A nanobody against a phage head-tail joining protein domain

The target is a phage head-tail joining protein domain-containing protein from Planctomycetota, possibly just one domain of it: MADLLEQAASWLGRMRNAHLARAVTYQRGGQSVDLSATLGSTDYQVADESGLTVQAVATDFLIAADRLVLDGIRTLPRPGDRIRLADGERVKVYEVLDLAGGGHFRPSDPYGQTLRIHTKQVDEES

The starting nanobody is: QVQLQESGGGLVQPGGSLRLSCAASGLTLSDYYASWYRQAPGKERELVATTYGPDYAPQYADSVKGRFTISRDNAKNTVSLQMNSLKPEDTAVYYCNLLKEYGSPDDDYWGQGTQVTVSS

Structure prediction before any mutation:
């Protein structure tokens, strides 16, 4: 049916999908924790300077809620927290933000085990 | 203006129960994620329980699972924490926290705290 090359390509695609989770550093003030996060996006609407409604896109980080522990204290995301993501030799810096009144995070499942955190890239470092 | 008033704290023996209540005014509770935090003397404030709303199961710190139950009544604008099987290590000031689900990110409200003391 499928040759060995096609089967290997399918296996590699599944392995790449299994590695979509990224290592990130979650930061608040002088505290930080390393987390595994899956990236996503959320569309939202915002008024521009002329009052016209435009669509914007947030970068979302999905993390295990029980891993958000800063200095030994389990907590929830707050606006202004930062997430650092290594992307090759560069580090992208994201800031947790409210989506124009739509909130800054939400549970991603009915049990609140995964949090979807809304961010915008605010810096990039080498 | 926005005010959160906790009540229901007090002195109780180990194994006893207390029910904390947080009455909110100046806001609509259904717009907020509601949590209880606690702070023992000399320690930092820690998250105890969270309710995200009716579509989500509540979340609890491991140390209180099975003993504490958070609930909300959006019609009465109140959040409650039923605390059963209390232990001396539950001794702390308990704070109600409302974190805006919608709107401005700076609307993170805290109550004044209510003391819970578990002691023989």
């Amino acid at each position: 049916m499928a040759d060995l090359l096609e089967q290997a390509a399918s296996w590699l695609g599944r392995m790449r999908n299994a590695h979509l989770a990224r290592a990130v550093t979650y930061q608040r003030g002088g505290q930080s924790v390393d987390l595994s996060a899956t990236l996503g996006s959320t569309d939202y609407q915002v008024a521009d300077e002329s009052g016209l409604t435009v669509q914007a896109v947030a970068t979302d980080f999905l993390i295990a809620a029980d891993r958000l522990v800063l200095d030994g204290i389990r907590t929830l995301p707050r606006p202004g927290d930062r997430i650092r993501l290594a992307d090759g030799e560069r580090v992208k810096v994201y800031e947790v933000l409210d989506l124009a009144g739509g909130g800054h995070f939400r549970p991603s499942d009915p049990y609140g085990q995964t949090l979807r955190i809304h961010t915008k890239q605010v810096d990039e470092e080498s | 203006q926005v005010q959160l008033q906790e009540s229901g704290g007090g002195l109780v023996q180990p194994g006893g129960s207390l029910r904390l209540s947080c009455a909110a005014s100046g806001l609509t509770l259904s717009d907020y994620y509601a949590s209880w935090y606690r702070q023992a003397p000399g320690k930092e404030r820690e998250l105890v329980a969270t309710t995200y709303g009716p579509d989500y199961a509540p979340q609890y710190a491991d140390s209180v699972k099975g003993r504490f139950t958070i609930s909300r009544d959006n019609a009465k604008n109140t959040v409650s924490l039923q605390m059963n099987s209390l232990k001396p290590e539950d001794t702390a000031v308990y704070y109600c926290n409302l974190l805006k689900e919608y709107g401005s990110p700076d609307d993170d409200y805290w109550g004044q705290g209510t003391q819970v003391t578990v002691s023989s």

The site combines target loops around L76, R78, G101 and P110 with a strand carrying F105 and P107. Numbering is sequential along each chain, not by an antibody scheme. All structures and substitution effects here are computed rather than measured. Each variant is built on and compared with the reference, the best design so far.

1. The first variant changes A to P at position 57 in CDR2. The alanine rests on target Y111 and shares a backbone hydrogen bond with target P110. Under this substitution, the interface is predicted to become much weaker. No reliable pose emerges, plausibly because proline restricts the backbone and has no amide hydrogen to donate.

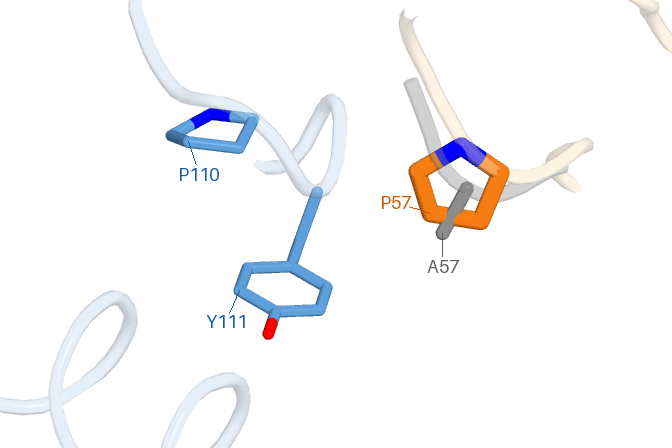
A to P at position 57 beside target P110 and Y111, with the old side chain gray, the new one orange and the target blue. Throughout, dashed lines are the polar contacts of just the one model drawn; a bond that most other predictions lack is treated as absent in the text.

2. Next is E to M at position 101 in CDR3, where the glutamate's backbone bonds to that of target G103. The substitution has essentially no effect on predicted binding, and the reference stands. Methionine only grazes target G102 and G103, suggesting that the original bond is dispensable.

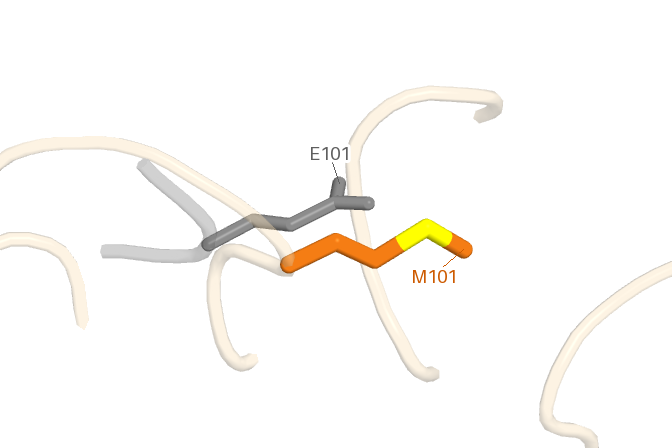
E to M at position 101, with no target residue near enough to draw.

3. This variant combines Y to Q at position 52, A to M at 57 and P to K at 105. Binder Y52 lies against target F105 and P107, A57 meets target P110 and Y111, and binder P105 has no stable partner. Predicted affinity is sharply reduced. The placement becomes uncertain; losing the ring at 52 may matter, but no substitution is isolated.

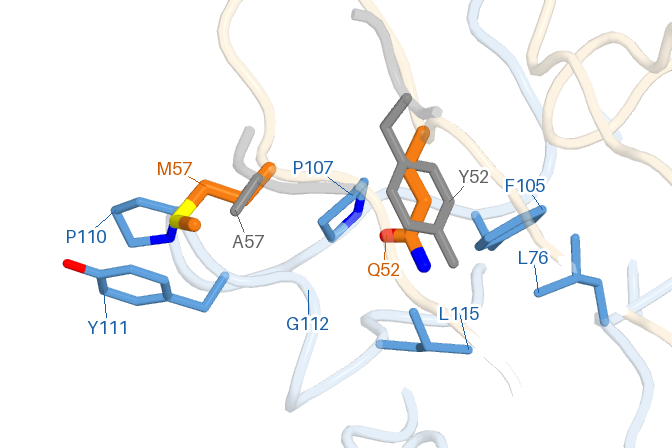
Y to Q at position 52 and A to M at 57, near target F105, P107, P110 and Y111.

4. Now comes G to Y at position 103 in CDR3, where the glycine has a backbone hydrogen bond with target G101. With tyrosine in place, predicted binding falls. The model settles on no dependable pose, and this loop may rely on glycine's flexibility in its present shape.

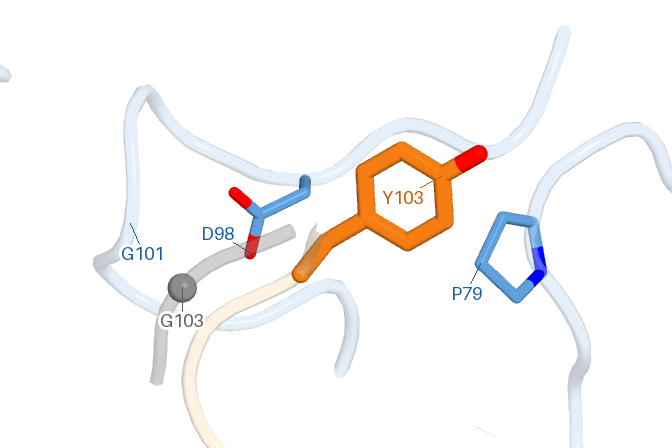
G to Y at position 103, near target P79, D98 and G101.

5. Here Y to S at position 33 joins Y to R at 52 and P to D at 105. Both tyrosines press on target F105, Y33 also bonding to its backbone, while the proline has no lasting contact. In the presence of these changes, modelled binding appears greatly diminished. No clear pose remains. Removing both rings may strip this nonpolar patch of cover, though individual effects are unknown.

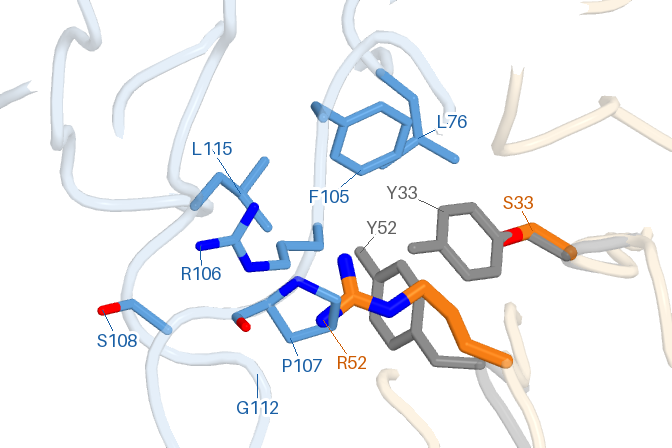
Y to R at position 52 and Y to S at 33, around target L76, F105 and P107.

6. The glycine bonded to target G101 changes again, G to D at position 103. Owing to this substitution, the predicted complex weakens greatly. Its geometry is unresolved, but repulsion from nearby target D98 could add to the cost of stiffening the loop.

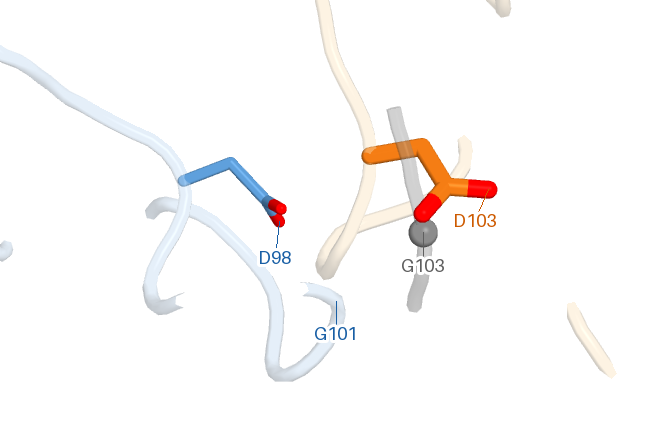
G to D at position 103, beside target D98 and G101.

7. This variant carries Y to R at position 33, D to E at 55 and N to S at 97. Binder Y33 holds target F105, while D55 and N97 merely brush target P110 and R78, respectively. Under these substitutions, the interface is expected to become far weaker. Without a trustworthy pose, an unwelcome charge near target F105 is only one possible cause.

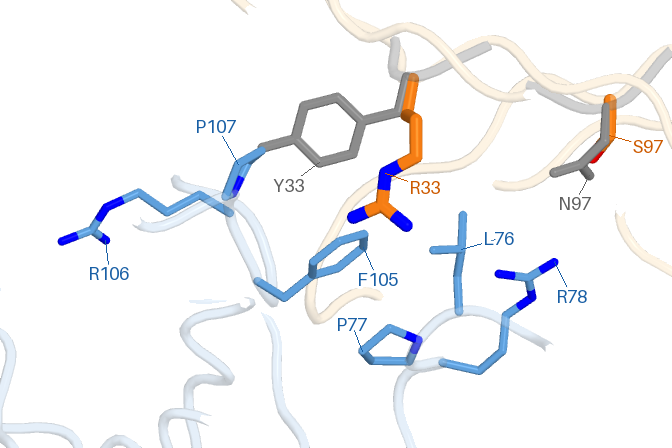
Y to R at position 33 and N to S at 97, near target L76, R78 and F105.

8. G to A at position 103 adds just a methyl group to the residue bonded to target G101. The substitution weakens predicted binding, and the pose is again uncertain. Since even alanine costs something, backbone shape seems a likelier issue than bulk alone.

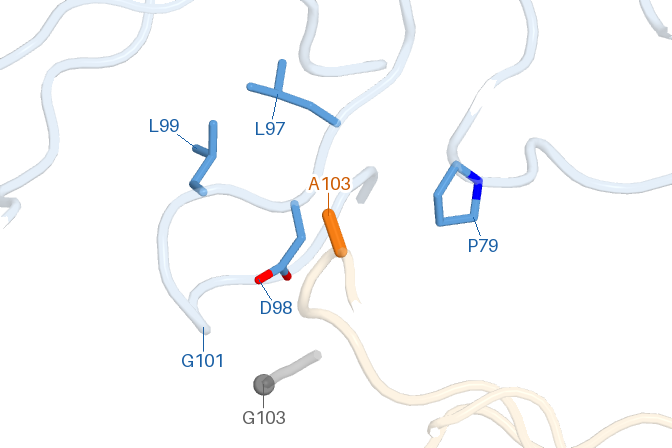
G to A at position 103, near target P79, D98 and G101.

9. Next come A to Y at position 57, E to M at 101 and Y to K at 102. The old residues meet target P110 and Y111, target G103, and target G101 and G102, respectively. Predicted affinity is improved, and this variant becomes the reference. Binder Y57 keeps the backbone bond and now packs against both target P110 and Y111. M101 skims target G103, K102 rests on target G102, and binder K65 gains a salt bridge with target E6. Ring packing may help, but the gain belongs to the set.

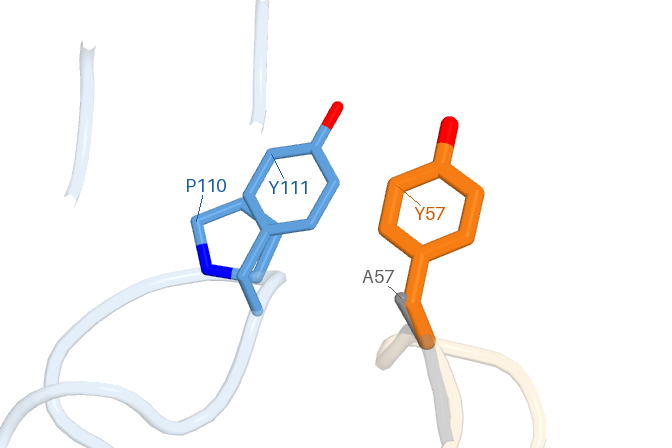
A to Y at position 57, beside target P110 and Y111.

10. This variant has Y to I at position 56, Y to R at 57 and N to F at 97. Binder Y56 covers target P107, D109 and P110, Y57 covers target P110 and Y111, and N97 grazes target R78. With these in place, predicted binding falls steeply. I56 loses target D109, R57 loses packing on target P110, and F97 finds no steady partner. Salt bridges from binder K65 to target E6 and binder K100 to target D98 also vanish. Aromatic faces probably suit this proline-rich stretch better.

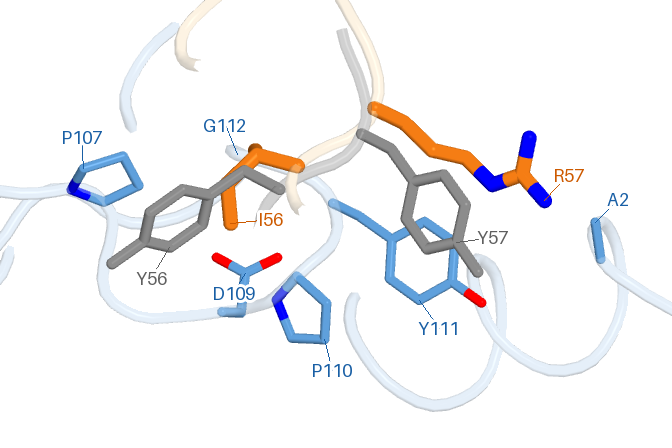
Y to I at position 56 and Y to R at 57, near target P107, D109, P110 and Y111.

11. Here S to E at position 35 accompanies T to K at 50 and Y to L at 52. The serine and threonine lightly touch target L76, and the tyrosine lies on target F105 and P107. In their new form, these positions appear to diminish modelled binding greatly. No convincing pose is found; charges beside a leucine and the lost ring are both plausible causes.

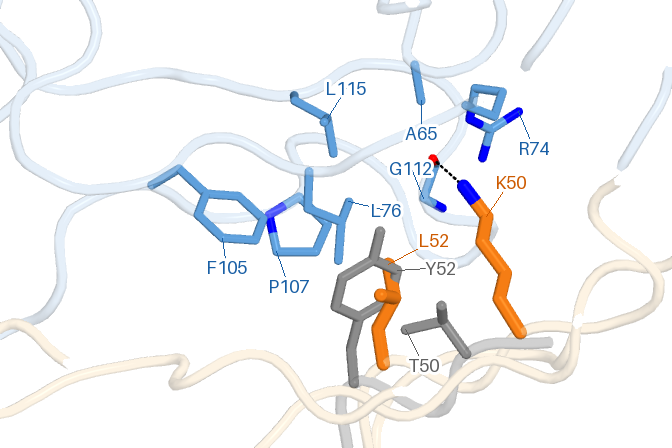
Y to L at position 52 and T to K at 50, near target L76, F105 and P107.

12. Now D to R at position 55 joins two reversions, Y to A at 57 and K to Y at 102. Binder D55 grazes target P110, Y57 covers target P110 and Y111, and K102 meets target G102. Owing to these substitutions, the predicted complex weakens. R55 adds no firm contact, and Y102 regains target G101, but A57 no longer packs on target P110. Binder L99 and K100 lose target L76 and D98, respectively. The missing ring at 57 is again a suspect.

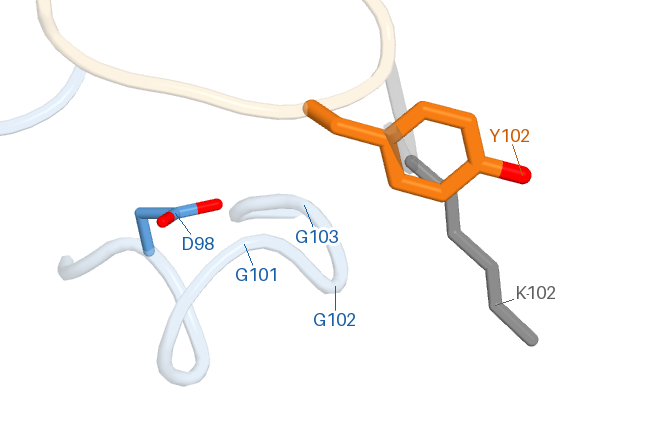
K to Y at position 102, near target D98, G101, G102 and G103.

13. Y to S at position 57 alone replaces the ring lying on target P110 and Y111. Under this substitution, the interface is predicted to become weaker. Serine keeps the backbone bond and target Y111 but loses packing on target P110, and CDR3 contacts shift. This isolated change supports a role for the tyrosine side chain.

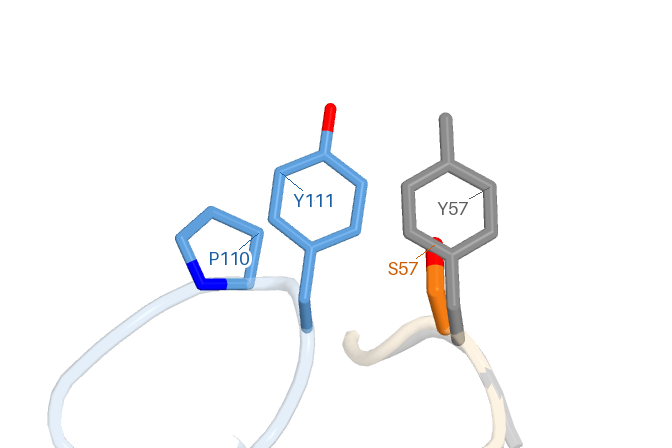
Y to S at position 57, beside target P110 and Y111.

14. T to D at position 50 changes a CDR2 residue in slight contact with target L76. The substitution severely weakens predicted binding. No pose is well supported, perhaps because a carboxylate must shed water beside a leucine that cannot compensate it.

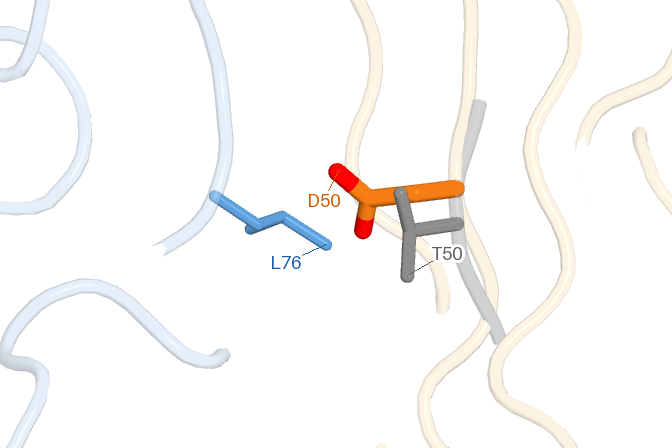
T to D at position 50, beside target L76.

15. This variant combines G to N at position 103, S to A at 104 and P to S at 105. The glycine bonds to target G101, and the other two lack steady contacts. Predicted affinity is improved, making this the new reference. The backbone of binder N103 bonds to target D98, A104 packs on target P79, and S105 brushes it. Binder Y37 gains a bond to the backbone of target R74 and Y52 reaches target L76, although some contacts go, including the binder K100 salt bridge. Removing proline may let the loop reshape and accept a side chain at 103, but no single change can be credited.

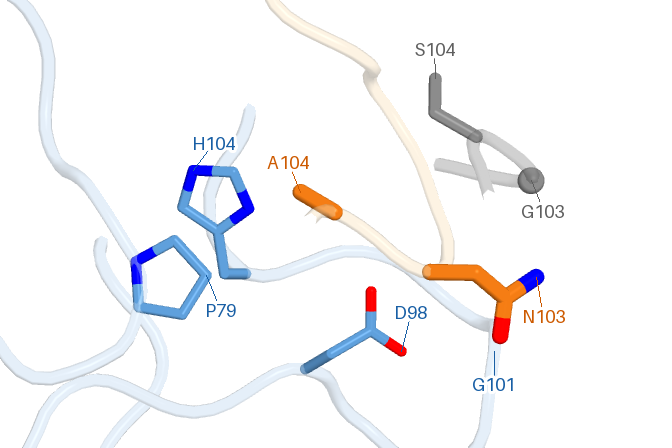
G to N at position 103 and S to A at 104, near target P79, D98, G101 and H104.

16. Y to S at position 33 now comes alone, replacing the CDR1 ring that packs on target F105 and bonds to its backbone. With serine in place, predicted binding stays about level, and the reference keeps Y33. Serine only skims target L76, but binder M101 now packs on target F105, possibly compensating.

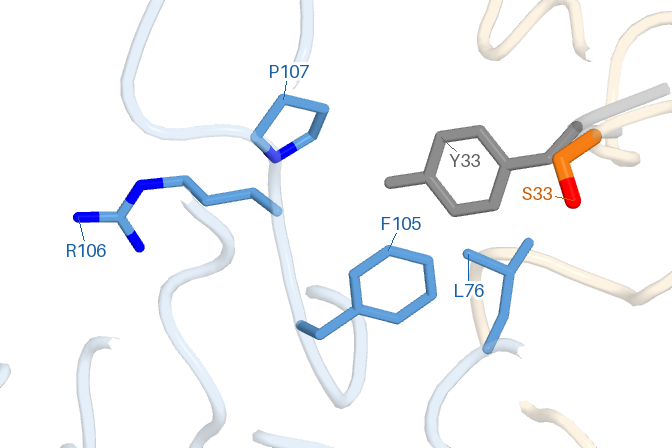
Y to S at position 33, near target L76, F105, R106 and P107.

17. T to I at position 50 changes a residue that has no steady contact in the current reference. In the presence of isoleucine, modelled binding appears enhanced, and the substitution is kept. I50 only lightly touches target R74 and L76, so contacts explain little; a nonpolar side chain may simply suit the leucine's surroundings.

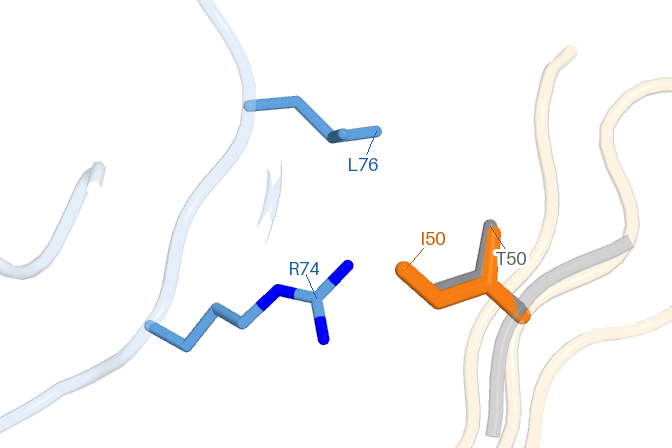
T to I at position 50, beside target R74 and L76.

The best design carries the substitutions of variants 9, 15 and 17, and is predicted to bind far better than the start, with a confidently modelled interface: QVQLQESGGGLVQPGGSLRLSCAASGLTLSDYYASWYRQAPGKERELVAITYGPDYYPQYADSVKGRFTISRDNAKNTVSLQMNSLKPEDTAVYYCNLLKMKNASDDDYWGQGTQVTVSS

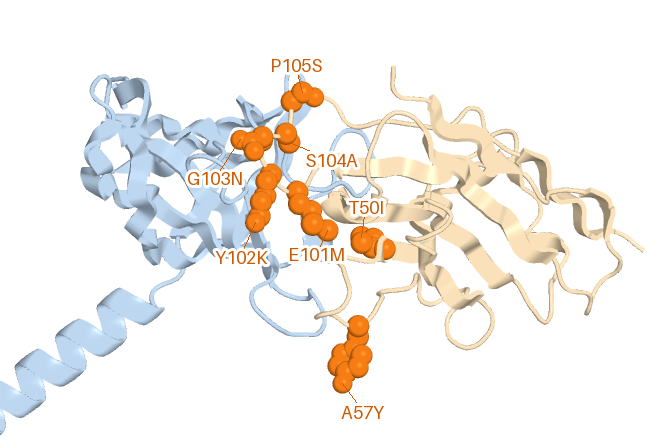
The whole final complex, with the target pale blue, the binder pale orange and side chains that differ from the start as orange spheres.

For this target, the predictions favor aromatic cover from CDR2. Binder Y52 spans target L76, F105 and P107, Y56 lies on target P107 and P110, and Y57 packs on target P110 and Y111 while keeping its backbone bond. Evidence is most direct for Y57, since positions 52 and 56 change only in combinations. Position 50 prefers nonpolar isoleucine, while Y33 can give way to serine, at least with the reshaped CDR3.

In CDR3, the predictions favor N103, A104 and S105 as a set facing target D98 and P79. The final model also pairs acidic binder D107 and D108 with target R78, and framework Y37 and L47 with target R74, though these positions go untested. The predictions disfavor proline or serine at 57, charge at 50 beside target L76, variants that remove the ring at 52, and tyrosine, aspartate or alanine at 103 in the original loop.